# Nanobody recognition of a Streptomyces PqqD family protein

The target is a PqqD family protein from Streptomyces.

Target sequence: MFYRISEDLVWIAEEGEVRMYDAASGEFRTLNSTAAEVWPLLAEGATTEAICTEMARRYAPEDPDWGAQVAQDVRTFLAGLAEEGIVTEEEQSVAAEGAS

Starting nanobody, numbered sequentially: QVQLVETGGGLVQAGGSLRLSCAASGRHFSLYTIAWFRQAPGTEREFVALIDFDGSTYYADSVKGRFVISRDNDKNMAYLQMNSLKSEDTAIYYCGARLLNLYSSLKQLEKSAYWGQGTQVTVSS

The predicted pose of the binder on its target:
């Protein structure tokens, strides 16, 4: 599973922030701090599992119970973006093999 | 998992001041964004103020300049100083916590935060 960014969203990531404009709603938003760390991973096409693993690595190294809590809160954040139309949850497609 | 208890509510005259406290238990308080929301009878819960884990603050327009949010990570406490109180500030005030600042909007923050039980603030004329 991964998330695809809405075609109606314009965004810029810089200096630990992600500034967004949603043309469908006319709303501006800013992601800061940790939310701004998640966004580039999502924008590069990382799976939900990979995003959660990376954030747990950053904020809960060597603490699996805390790492699971970080991962759960990342999942909740991503689901919230989807509910608001900022991203769409996609099933992980297996890339057509044989292309090189 | 963080648990939150609000204190400091009560009855106060319009123009007065009140300070709410939010006591947190659980691990890693310094990694949470802390928010105050309020709810008056017959209304939806409304954002008041937040302080994220790096100390950045945000206020609803209706309280800007009158309310000040702060935190003390050594004591696992957050505070809401409410000045120049008006009758429309009457509500149950809820302290909430969200790990890091992992929310997409104030509505999502409201839905996903860990909440305390609330404390009543009543502003009389």
């Amino acid at each position: 599973m991964f998330y695809r960014i809405s075609e109606d969203l314009v965004w810029i990531a810089e200096e630990g922030e992600v500034r967004m404009y949603d043309a469908a709603s006319g709303e501006f938003r800013t992601l800061n701090s940790t939310a701004a760390e998640v966004w580039p991973l999502l924008a590069e096409g990382a799976t939900t599992e990979a995003i959660c693993t990376e954030m747990a690595r950053r904020y809960a190294p060597e603490d699996p119970d805390w790492g699971a809590q970080v991962a759960q809160d990342v999942r909740t954040f991503l689901a919230g973006l989807a509910e608001e139309g900022i991203v769409t949850e996609e099933e992980q497609s297996v890339a057509a093999e044989g292309a090189s | 998992q963080v648990q939150l208890v609000e204190t400091g509510g009560g009855l106060v005259q319009a123009g007065g001041s009140l300070r709410l406290s939010c006591a947190a238990s659980g691990r890693h308080f310094s990694l949470y964004t802390i928010a105050w929301f309020r709810q008056a009878p017959g209304t939806e819960r409304e954002f008041v103020a937040l302080i994220d884990f790096d100390g950045s603050t945000y206020y609803a327009d209706s309280v800007k300049g009158r309310f000040v949010i702060s935190r003390d990570n050594d004591k696992n406490m957050a505070y809401l100083q409410m000045n120049s109180l008006k009758s429309e500030d009457t509500a149950i005030y809820y302290c909430g916590a969200r790990l890091l600042n992992l929310y997409s909007s104030l509505k999502q923050l409201e839905k996903s935060a860990y909440w305390g039980q609330g404390t009543q603030v009543t502003v009389s004329s």

All structures and binding effects here are computed estimates that await experimental confirmation.

## The CDR loops and the target's helices

The first mutant, Y114W, replaces a CDR3 tyrosine that grazes target Gln69 and Asp73. The binder's predicted hold is neither tighter nor looser. The tryptophan makes no lasting contact, so its larger ring probably adds nothing, and the starting design remains the running best.

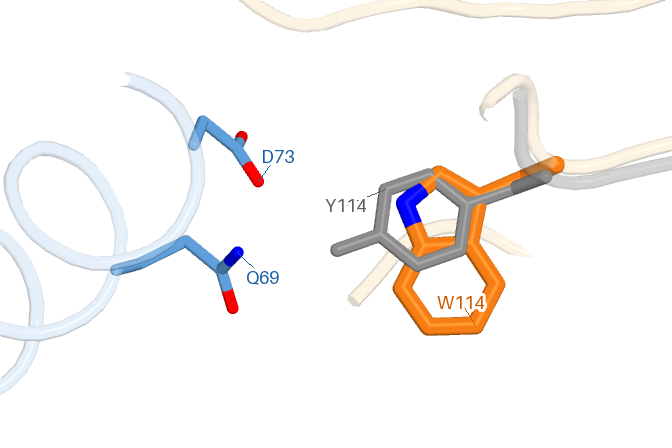
Y114W near target Gln69 and Asp73, with the old side chain gray, the new one orange and target residues blue. In every panel, a dashed line is a polar contact in that particular model; the discussion ignores those that don't recur across predictions.

N101R/L102M alters two CDR3 residues. Asn101 hydrogen-bonds to the target backbone at Asn32, Thr34 and Ala35, while Leu102 rests against target Thr34, Asp73, Val74 and Phe77. Predicted binding strength seems lower than for the running best. The mutant finds no reliable placement, so neither mutation can be singled out, and both are dropped.

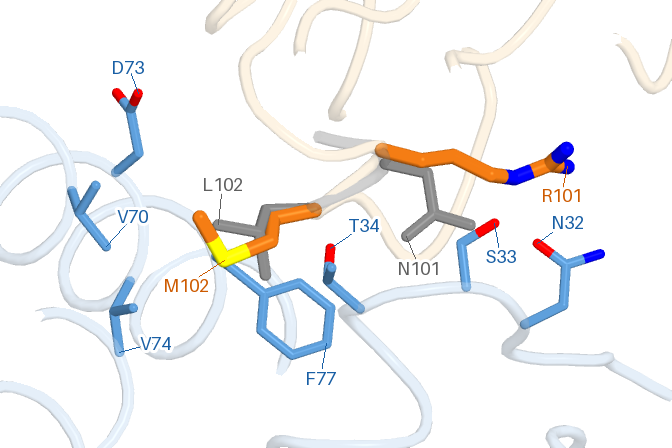
N101R/L102M with target Asn32, Ser33, Thr34 and Phe77 among the residues drawn.

L31Y changes a CDR1 leucine lying against target Trp66. In silico, it should raise affinity. The tyrosine meets the same tryptophan, and its flat ring plausibly suits the indole better than a branched chain does. This mutant becomes the running best.

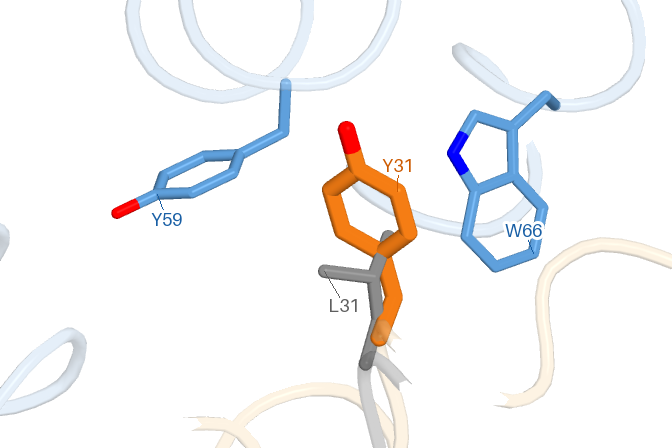
L31Y beside target Tyr59 and Trp66.

L99R/L100F acts on CDR3, where Leu99 touches target Trp66, Gln69, Val70 and Asp73, and Leu100 touches Thr34 and Tyr59. The pair is predicted to make the binder bind worse. Arg99 gains a hydrogen bond to Gln69 and a salt bridge with Asp73 but leaves Val70, which Phe100 now reaches. The new polar bonds may not repay placing a charge on a largely nonpolar patch, though the phenylalanine could also be responsible. Both leucines stay.

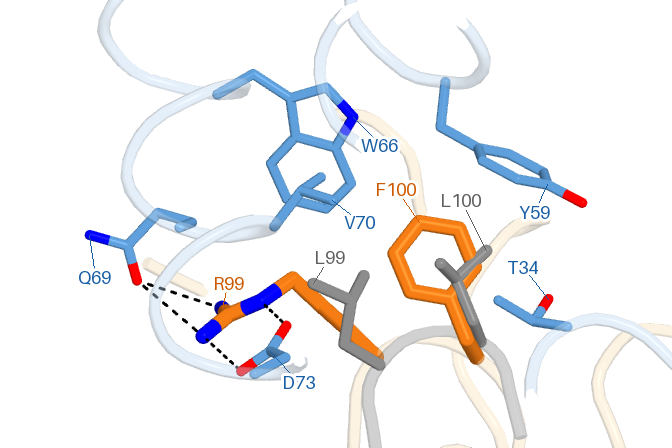
L99R/L100F among target Thr34, Tyr59, Trp66, Gln69, Val70 and Asp73.

## The middle of CDR3 and its neighbours

S104P replaces a CDR3 serine that touches target Leu81 and hydrogen-bonds to Glu84. Swapping in proline is expected to leave a much stronger binder. The pose shifts, and Pro104 lies against Arg29 on a target strand. Binder Thr33, Asp52 and the Leu99 backbone engage target Asn32, while binder Tyr58 lets go of it and Arg98 releases target Asp73. Proline restricts the backbone and may favor a loop shape that fits this new arrangement. The mutation is carried forward.

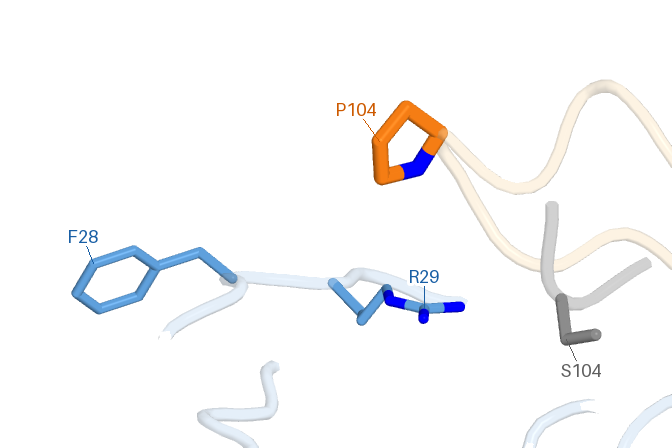
S104P near target Phe28 and Arg29, with the old binder laid onto the new pose.

Y32L changes a CDR1 tyrosine resting on target Trp66. Predicted binding is tentatively reduced. Leucine still reaches the tryptophan, now joined by binder Val2, but probably offers a poorer surface than the aromatic ring. Tyr32 stays.

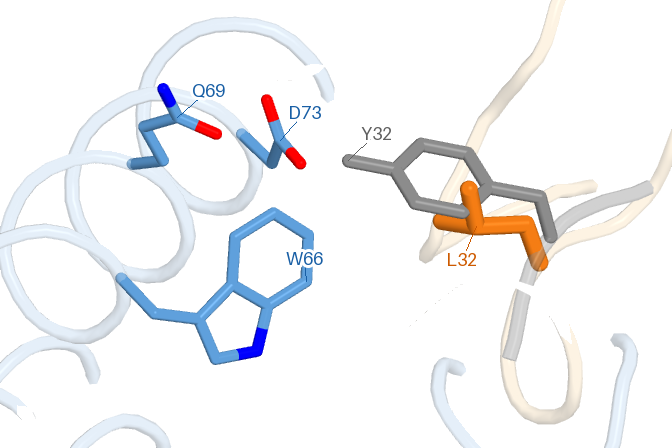
Y32L with target Trp66, Gln69 and Asp73.

N101S/Y103R returns to CDR3. Asn101 and Tyr103 pair their backbones with target Asn32 and Thr30 respectively, and both also rest against Asn32. The modelled hold on the target is about the same. Both backbone pairings survive and Ser101 adds a hydrogen bond to Asn32, although packing on that residue by positions 101, 103 and 52 is lost. Main-chain bonding likely explains the tolerance. The running best is unchanged.

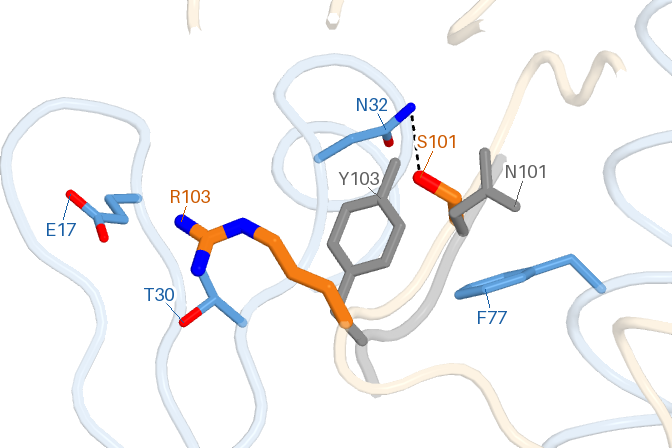
N101S/Y103R with target Glu17, Thr30, Asn32 and Phe77.

Y103R alone tests the same tyrosine, which lies over target Thr30 and Asn32. Computed binding strength seems level with the running best. Arginine gives up Asn32 but keeps the packing and backbone bond at Thr30, suggesting that the ring is dispensable. The mutation is not adopted.

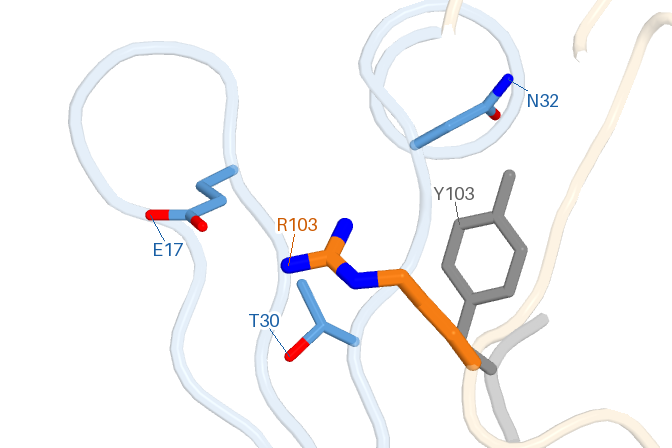
Y103R with target Glu17, Thr30 and Asn32.

F53K/N101S combines a change at CDR2 Phe53, which touches target Ser33, with one at Asn101, which is bonded through its backbone to target Asn32. In silico, the pair should raise affinity. Lys53 lies against target Tyr59, Ser101 preserves the backbone bonds, and binder Leu102 gains target Thr30, while the salt bridge from binder Arg27 to target Asp63 disappears. Lysine's long chain can suit an aromatic face, and N101S made little difference alongside Y103R, but neither mutation is tested alone. Both join the running best.

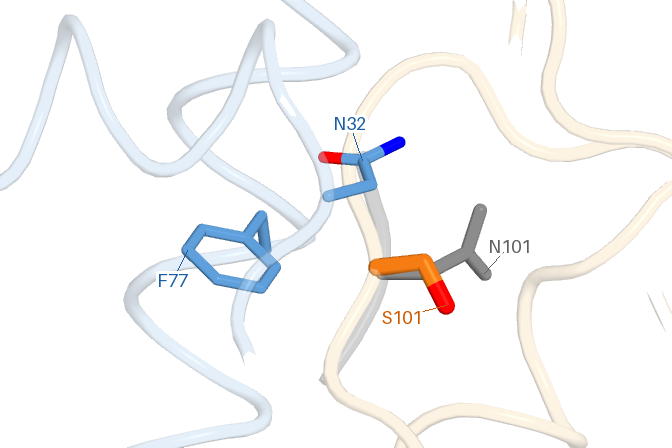
The N101S mutation with target Asn32 and Phe77.

## The later residues of CDR3

K111R replaces a lysine with no lasting target contact in this pose. The binder is predicted to bind no differently. Arg111 forms a salt bridge with target Glu83, and binder Arg27 regains Asp63. Such ion pairs may yield little when water competes for the charges. Lys111 stays.

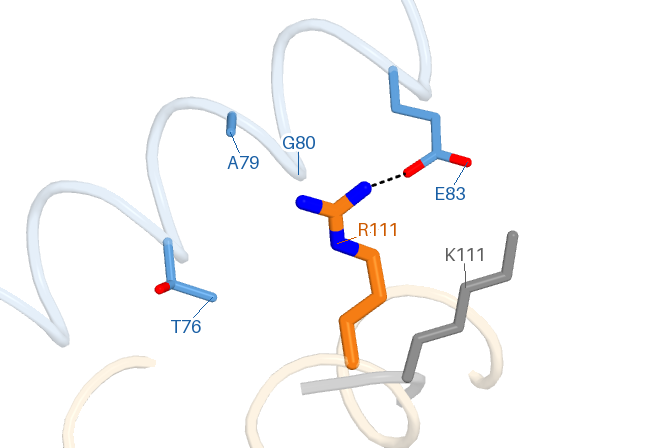
K111R near target Thr76, Ala79, Gly80 and Glu83.

Q108N shortens a glutamine that touches target Glu83 and Glu84 and bonds to the latter through its backbone. The swap should leave an equally good binder in the model. Asparagine keeps only Glu83, which suggests that the Glu84 contacts contribute little. Gln108 is retained.

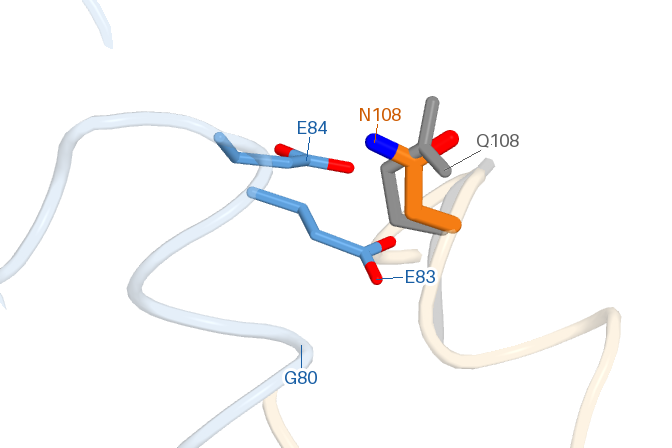
Q108N beside target Gly80, Glu83 and Glu84.

L109N puts a polar residue in place of a leucine touching target Phe77. Computed binding is tentatively unchanged. Asparagine has no persistent partner, so the leucine's contact is probably peripheral. The running best keeps Leu109.

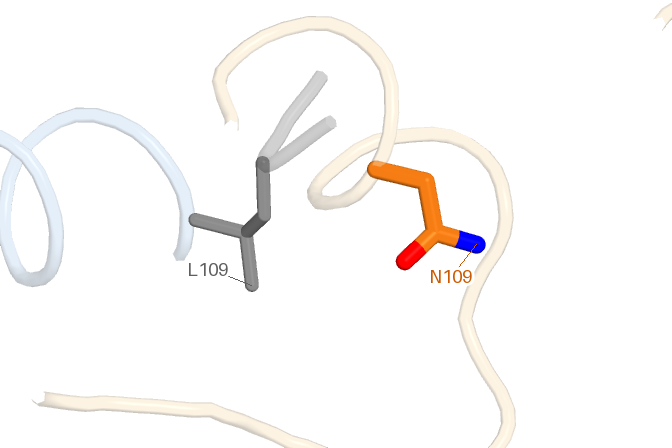
L109N with the old binder laid onto the new pose and no target residue near enough to draw.

## Around target Trp66 and the Arg29 to Ser33 segment

L99H changes the CDR3 leucine that now sits among target Thr34, Trp66, Val70 and Asp73, its backbone bonded to Asn32. The predicted hold is looser. Histidine retains most of these partners but trades Trp66 for Tyr59. Like the earlier mutant containing Arg99, this suggests a preference for a nonpolar side chain here. Leu99 stays.

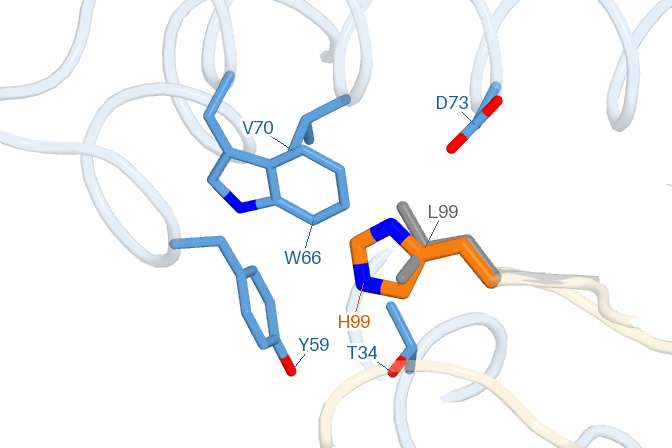
L99H among target Thr34, Tyr59, Trp66, Val70 and Asp73.

Y32N again replaces the CDR1 ring on target Trp66. Predicted binding strength seems lower than for the running best. The asparagine makes no stable contact, and binder Leu99 also loses Trp66, so Tyr32 may help organize the packing around it. The mutation is discarded.

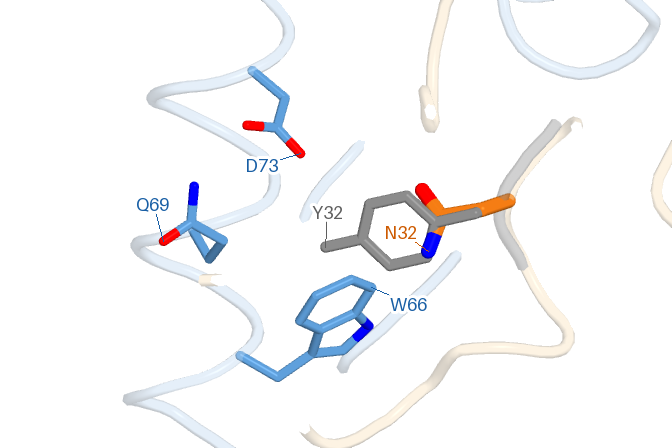
Y32N with target Trp66, Gln69 and Asp73.

Y31I/D54T alters CDR1 Tyr31, which touches target Tyr59 and Trp66, and CDR2 Asp54, which brushes target Ser33. In silico, it should lower affinity. Both new residues keep those partners, but binder Asp52 loses its Asn32 packing and a hydrogen bond to Ser33, and Leu99 loses Trp66. The result agrees with an aromatic preference at position 31, though D54T may contribute. Neither is kept.

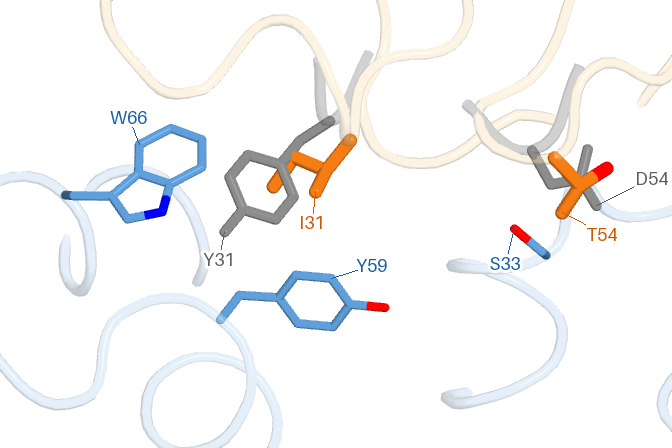
Y31I/D54T with target Ser33, Tyr59 and Trp66.

S105G removes a CDR3 side chain that only skims target Arg29. The binder is expected to bind much as before. Glycine has no sustained contact, and there was presumably little to lose. Ser105 remains.

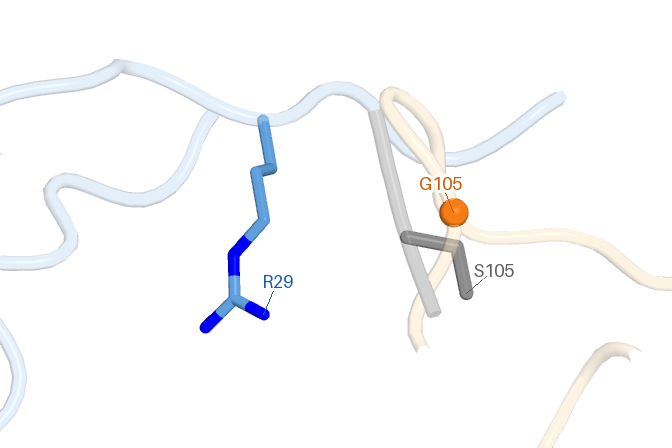
S105G near target Arg29.

R98K changes a CDR3 arginine now only marginally in touch with target Asn32. The lysine version is predicted to be an equally good binder. It is just as marginal, and small adjustments elsewhere, including a hydrogen bond from binder Gln108 to the target Gly80 backbone, bring no evident gain. Arg98 stays.

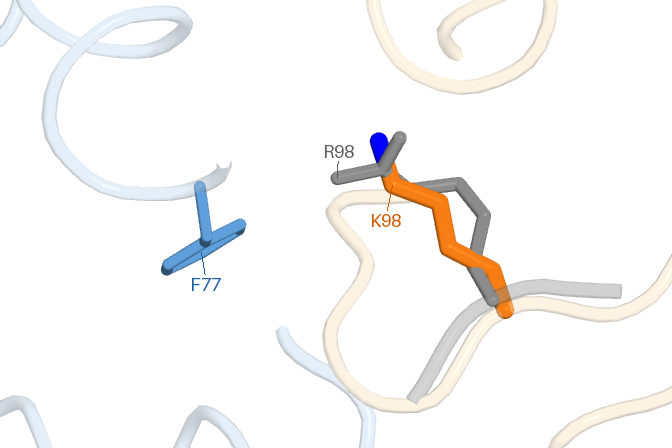
R98K with target Phe77.

Y32S/D52M replaces CDR1 Tyr32, on target Trp66, and CDR2 Asp52, which touches target Asn32 and hydrogen-bonds to the side chain and backbone of Ser33. Predicted binding is tentatively reduced. Ser32 has no steady partner, and binder Tyr31 and Leu99 also lose Trp66. Met52 meets target Thr30 and Asn32 but cannot replace the aspartate's hydrogen bonds. Either loss could explain the result, and the pair is dropped.

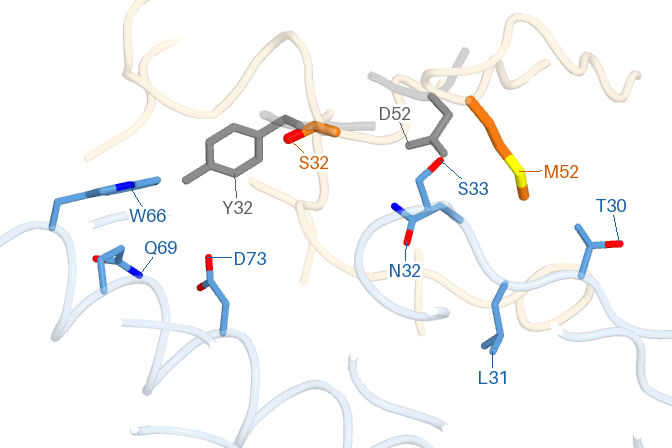
Y32S/D52M with target Thr30, Asn32, Ser33 and Trp66 among the residues drawn.

## What the target wants from a binder

The best design overall carries L31Y/F53K/N101S/S104P. It is predicted to bind far better than the start, with a confidently modelled interface.

Final sequence: QVQLVETGGGLVQAGGSLRLSCAASGRHFSYYTIAWFRQAPGTEREFVALIDKDGSTYYADSVKGRFVISRDNDKNMAYLQMNSLKSEDTAIYYCGARLLSLYPSLKQLEKSAYWGQGTQVTVSS

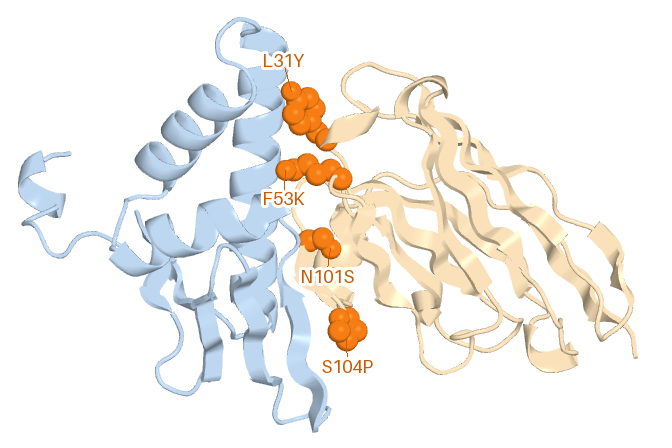
The final complex, with the target pale blue, the binder pale orange and side chains that differ from the start as orange spheres.

The predictions favor aromatic rings at binder positions 31 and 32 and leucine at 99, gathered with His28 around target Trp66. They favor proline at 104, the source of the largest gain, in a pose where the CDR3 backbone bonds to target Arg29, Thr30 and Asn32. Along this stretch, positions 101 and 103 tolerate the serine and arginine tried there.

Two more leucines supply nonpolar packing, though neither is tested alone: Leu100 against target Ala35, Val38, Val74 and Phe77, and Leu102 against Met20 and Leu31. In CDR2, the favored design has Asp52 hydrogen-bonded to target Ser33 and Lys53 against Tyr59.

The predictions argue against losing the CDR1 rings or making position 99 polar, and they show no reward for the extra salt bridges. The mutations tried at 98, 105, 108, 109, 111 and 114 make little computed difference.